# Binding a charged helical face of a DUF2630 protein

This site on a DUF2630 family protein from Chloroflexota posed a problem of mixed chemistry: acidic and basic side chains crowded around small hydrophobic patches, and an antibody covering them had to compensate for the water stripped from each buried charge. All structures and outcomes here were predicted by computer, and none came from an assay.

Target: MVDETTRKAYREAWDRWMKQLDRVHDVLLEEQSLTPDRLKGLLNREARAKQTYDEARLKLLGIDETADRLPPGSDNPFR

Starting Fv: VH: EVQLVESGAEVKKPGSSVKVSCKASGDTFKNLKISWVRQAPGQGLEWMGGIISTIGLTNYAQKFQGRVTITADESTSTAYMELSSLRSEDTAVYYCARKGPDKGADDDFWQFMGVWGQGTTVTVSS VL: QSALTQPASVSGSLGQSVTISCTGSSSGSIGYLDLSWYQQHPGKAPNLMIYDSNRASGVSNRFSGSKSGNTASLTISGLQAEDEADYYCSSYHYYTRWVFGGGTKLTVL

Numbering is sequential along each chain. HC and LC mark the binder's heavy and light chains, and unprefixed residues are the target's. Each round edited the parent, the best design so far, and only gains were carried forward.

## Round 1

HC Q111P with LC Y94N gave a large predicted loss. The tyrosine had hydrogen-bonded to D15 and lain against M18, K19 and D22. No reliable pose emerged, but asparagine may have covered too little helix, or proline distorted CDR-H3.

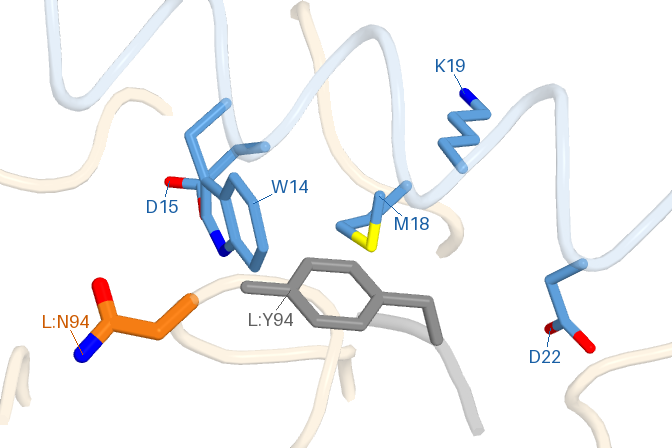
LC Y94N overlaid on the parent's pose near D15 and M18, with the old side chain gray, the new orange and target residues blue. The close-ups each come from a single predicted structure, whose polar contacts are dashed; some don't hold up in repeat predictions, and the text doesn't count them.

## Round 2

HC F109L and LC H93L brought a predicted gain and entered the parent. HC L109 kept the phenylalanine's packing against R23 and L34, exchanging L42 for V27 and Q32. LC L93 made a backbone hydrogen bond to K19, which histidine had only grazed. Either change may have outweighed the CDR-H3 contacts lost elsewhere, including a salt bridge to R38.

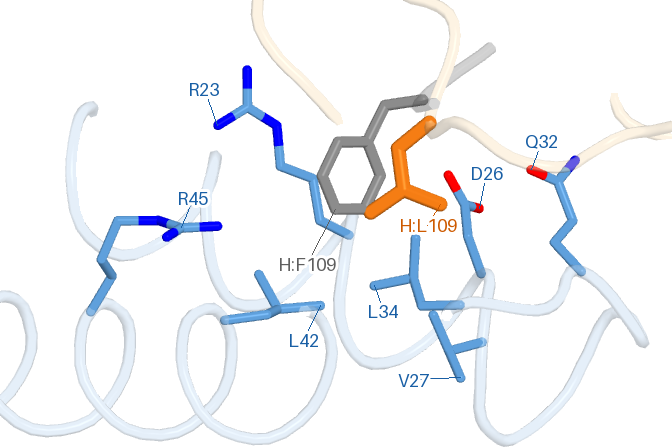
HC F109L among R23, V27, Q32 and L34.

## Round 3

Pairing HC K99R with LC Y94G caused a large predicted loss and left the pose uncertain. The lysine had formed salt bridges with D22 and D26. Arginine kept the charge but changed its shape, while glycine removed the ring covering M18 and K19. Either could have been responsible.

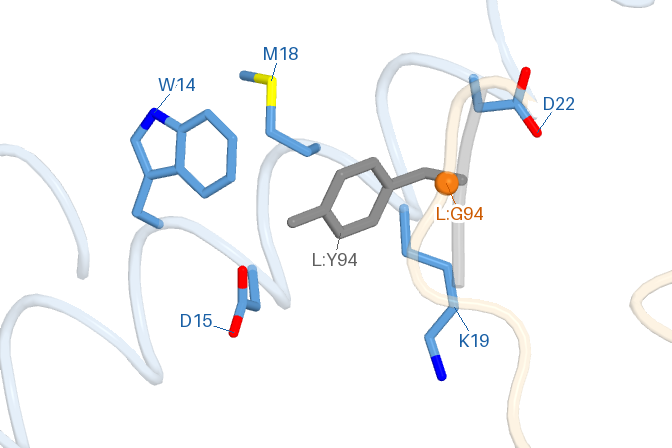
LC Y94G beside D15, M18 and K19.

## Round 4

LC L93F and LC Y95I also produced a large predicted loss, without a dependable pose. The tyrosine had packed against M18, D22 and H25 and hydrogen-bonded to the latter two. Isoleucine probably could not fill both roles, though the added phenylalanine may also have crowded the loop.

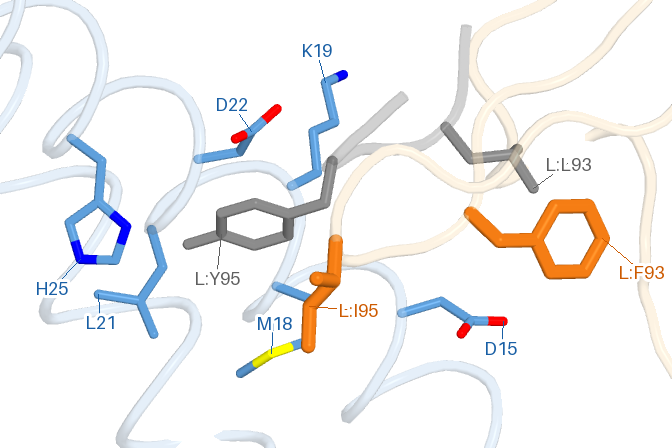
LC Y95I and LC L93F near K19, D22 and H25.

## Round 5

For HC I52V, LC G28A and LC Y92L, the predicted loss was large. No pose was trustworthy, but of the replaced residues only the tyrosine had been well engaged, bonding to D22 and, through the backbone, K19. Losing its ring and hydroxyl seemed the likeliest cause.

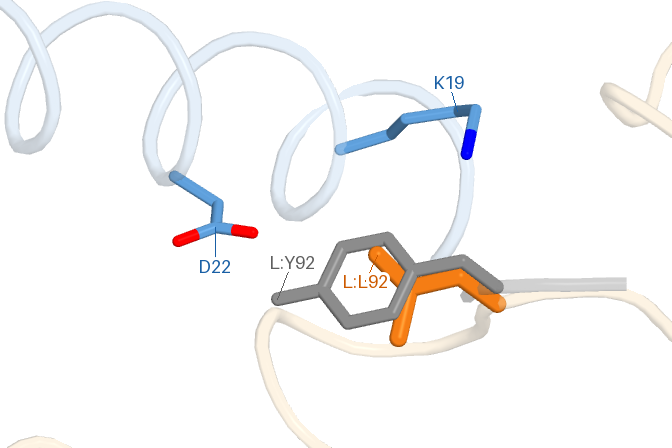
LC Y92L overlaid on the parent's pose beside K19 and D22.

## Round 6

HC W110A with LC G28D left predicted binding about unchanged. Neither position held the target steadily before or after, which may explain why removing a bulky ring and adding a charge cost so little.

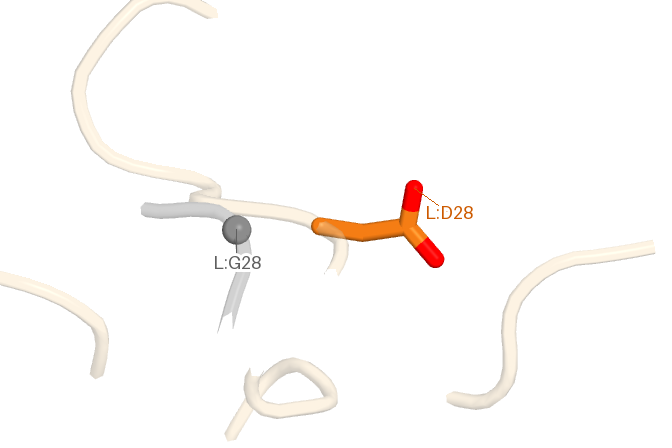
LC G28D, with the parent overlaid on the new pose and no target residue nearby.

## Round 7

LC G28Q, LC Y32R and LC Y95W led to a large predicted loss and an unresolved pose. Tryptophan may have been too bulky for the tyrosine's place against M18, D22 and H25. Arginine, replacing a ring that had rested on R16, may also have introduced repulsion.

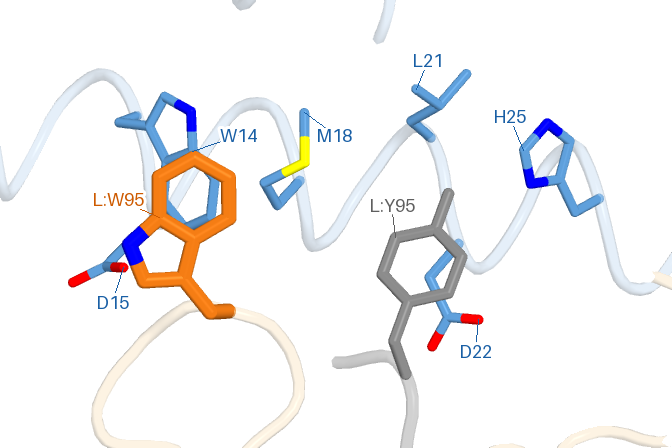
LC Y95W overlaid on the parent's pose near M18, D22 and H25.

## Round 8

HC I55L plus LC Y32F yielded a predicted gain and became the parent. Both positions loosened their own contacts, with L29 and R16 respectively. The benefit was perhaps indirect: HC T54 gained a hydrogen bond to E30, HC W110 settled against Q32, and LC I30 against D15.

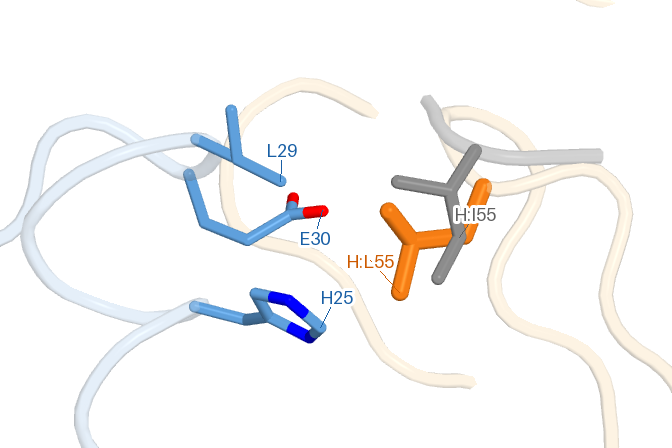
HC I55L beside H25, L29 and E30.

## Round 9

HC D106P and LC G28D were neutral in the prediction. The replaced aspartate had merely brushed S33, and LC D28 kept glycine's backbone hydrogen bond to R16, a bond needing no particular side chain. The salt bridge from HC K30 to E31 disappeared without evident cost.

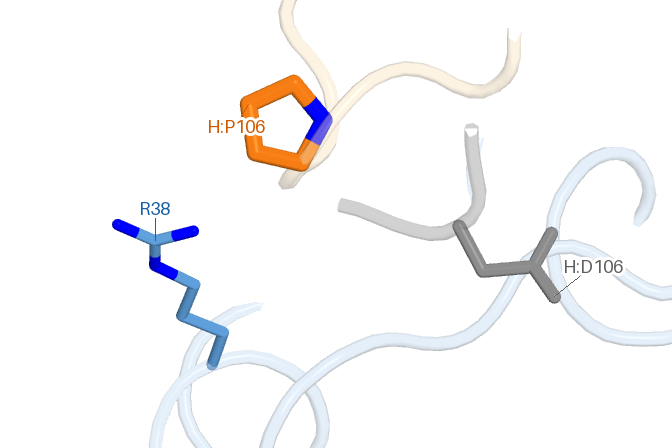
HC D106P near R38, with the parent overlaid on the new pose.

## Round 10

HC K30I with LC S29I resulted in a predicted loss. Neither isoleucine found a steady partner. The lysine's salt bridge to E31 vanished, and LC I30 came away from D15 and K19. Since that bridge had been dispensable in round 9, the lost packing may have mattered more.

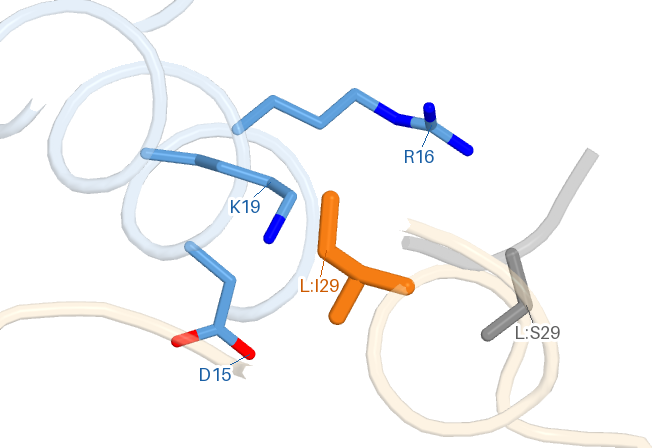
LC S29I near D15, R16 and K19.

## Round 11

Together, HC L55K, HC L109I and LC Y94S incurred a large predicted loss, with no credible pose. Serine probably could not span D15 to D22 as tyrosine had. A new charge near L29, or altered branching against L34, could have contributed.

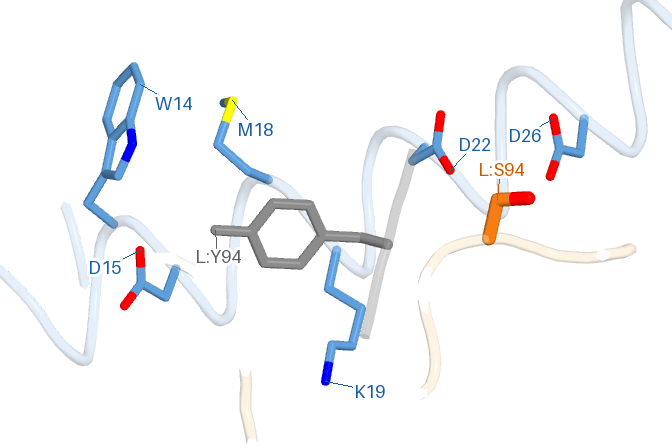
LC Y94S beside D15, M18 and D22.

## Round 12

HC I34M and HC L109Y made little predicted difference. The methionine, like its predecessor, had no stable contact. Tyrosine kept leucine's packing against L34 but not R23, suggesting room for more than one large side chain there.

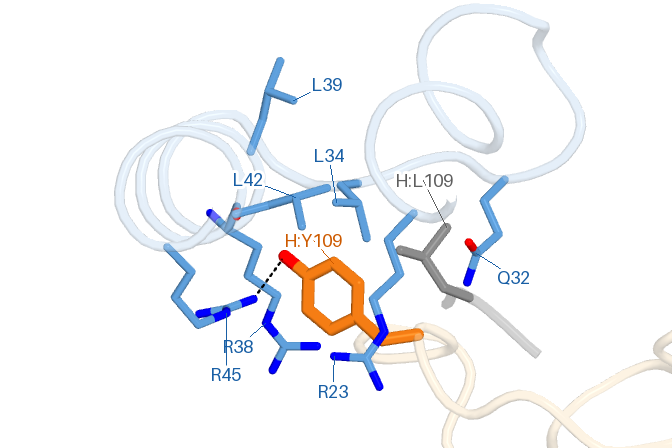
HC L109Y among R23, L34 and L42.

## Round 13

With HC K33A, HC K99D and HC L109Y came a large predicted loss and no settled pose. Both lysines had paired with D26, and HC K33 also with D22. Because the tyrosine had just been tolerated, the likelier cause was removing one positive charge and reversing another opposite these acids.

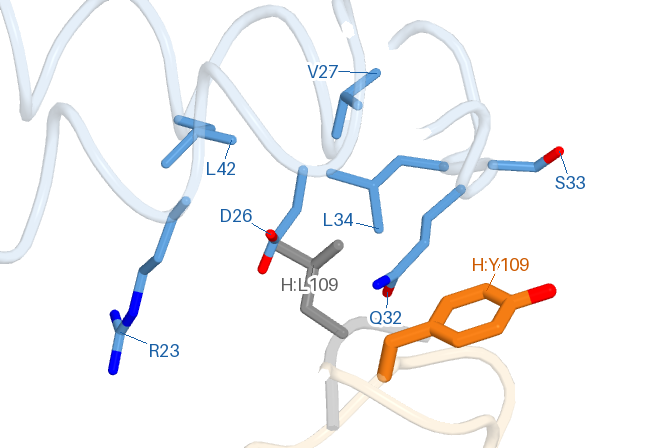
HC L109Y overlaid on the parent's pose near R23, D26 and L34.

## Round 14

HC K99H with HC D106L gave a large predicted loss, and the binder could not be placed reliably. Histidine, shorter and mostly uncharged, was probably a poor substitute for lysine opposite D26. The aspartate had only skimmed S33 and had already tolerated replacement by proline.

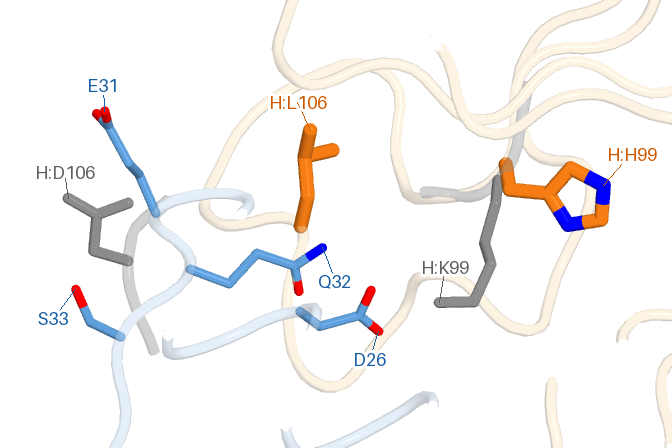
HC K99H and HC D106L overlaid on the parent's pose near D26 and S33.

## Round 15

After HC W110L and LC Y94H, predicted binding held level. Leucine gave up tryptophan's packing against Q32, while histidine kept the D15 hydrogen bond and M18 contact, suggesting that another polar ring could serve. The pose shifted, and new packing against H25, L29 and L42 perhaps offset the salt bridges lost from HC K99 to D26 and HC D108 to R38.

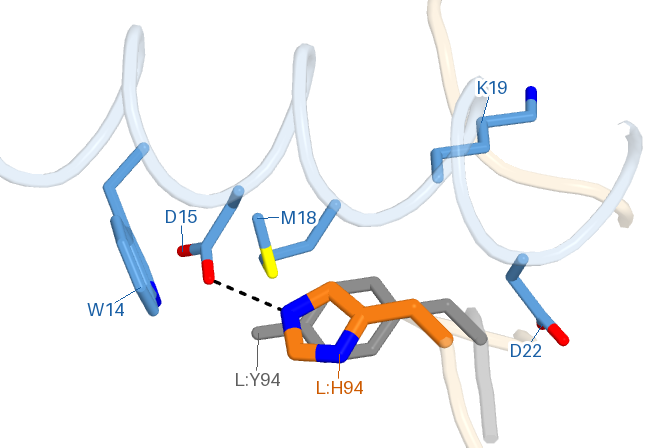
LC Y94H beside D15 and M18.

## Round 16

HC K103Y, HC D107S and LC R97I delivered a predicted gain and were kept. None of the new residues touched the target steadily, and the aspartate's backbone hydrogen bond to R38 was lost. Elsewhere, HC N31 and HC T54 moved from E30 onto L29, and HC N31 replaced HC K30 as a partner for E31. These exchanges did not clearly explain the gain.

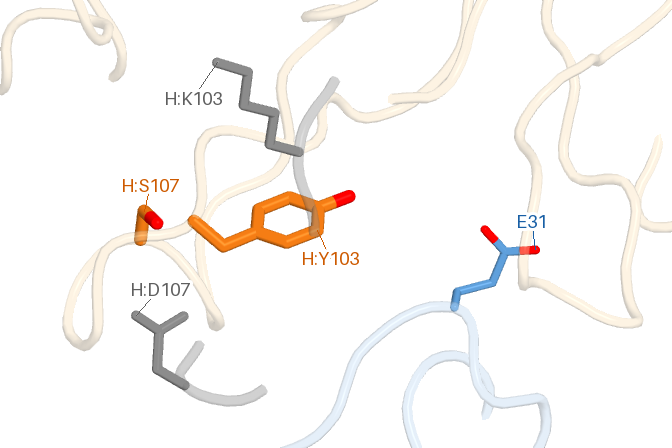
HC D107S and HC K103Y with E31, the parent overlaid on the new pose.

## Round 17

HC A105G and LC Y95F registered a predicted loss. Alanine and glycine each made only glancing contact. In a shifted pose, phenylalanine lay against R11 and W14, away from the tyrosine's partners M18, D22 and H25. The missing hydroxyl may have helped position the loop, although glycine's flexibility could also have mattered.

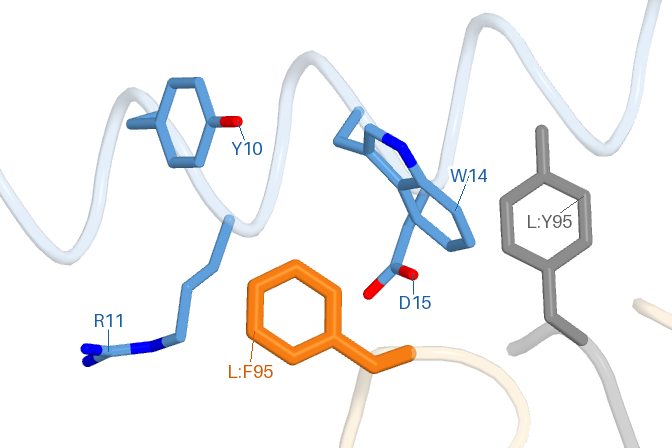
LC Y95F near R11, W14 and D15, with the parent overlaid on the new pose.

## The resulting design

The best design came from round 16 and showed a large predicted gain over the start. It carried HC I55L, HC K103Y, HC D107S, HC F109L, LC Y32F, LC H93L and LC R97I.

Final Fv: VH: EVQLVESGAEVKKPGSSVKVSCKASGDTFKNLKISWVRQAPGQGLEWMGGIISTLGLTNYAQKFQGRVTITADESTSTAYMELSSLRSEDTAVYYCARKGPDYGADSDLWQFMGVWGQGTTVTVSS VL: QSALTQPASVSGSLGQSVTISCTGSSSGSIGFLDLSWYQQHPGKAPNLMIYDSNRASGVSNRFSGSKSGNTASLTISGLQAEDEADYYCSSYLYYTIWVFGGGTKLTVL

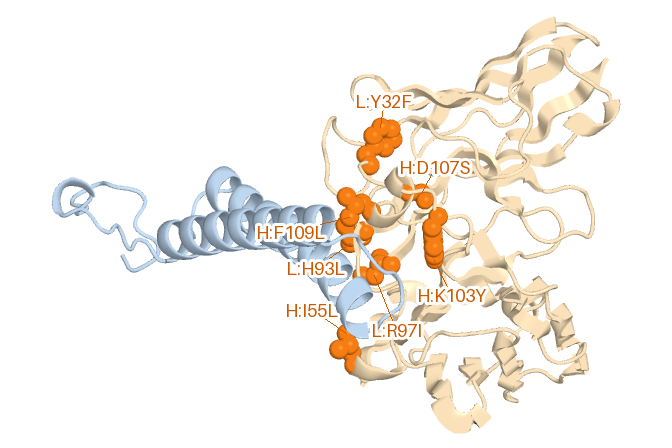
The final complex, with the target pale blue, the binder pale orange and side chains changed from the start as orange spheres.

## What the predictions favored

Edits always came in combination, so these preferences were inferred. The predictions favored polar aromatic rings along the target helix: LC Y92 at D22, LC Y95 at M18 and H25, and LC Y94, or histidine in its place, at D15.

They also favored complementary charges, with HC K33 facing D22 and D26, LC D34 facing K19 and R23, and CDR-H3 aspartates near R38. HC K99 seemed best left as lysine, although it finally bonded to Q32 rather than D26. Hydrophobic side chains completed the interface, with HC L55 on L29, HC L109 on L34 and LC I30 along D15, R16 and K19.

The changes to avoid were those accompanying predicted losses: nonaromatic replacements for the three CDR-L3 tyrosines, even aromatic replacements for LC Y95, and removal of the lysines near the target's acidic patch.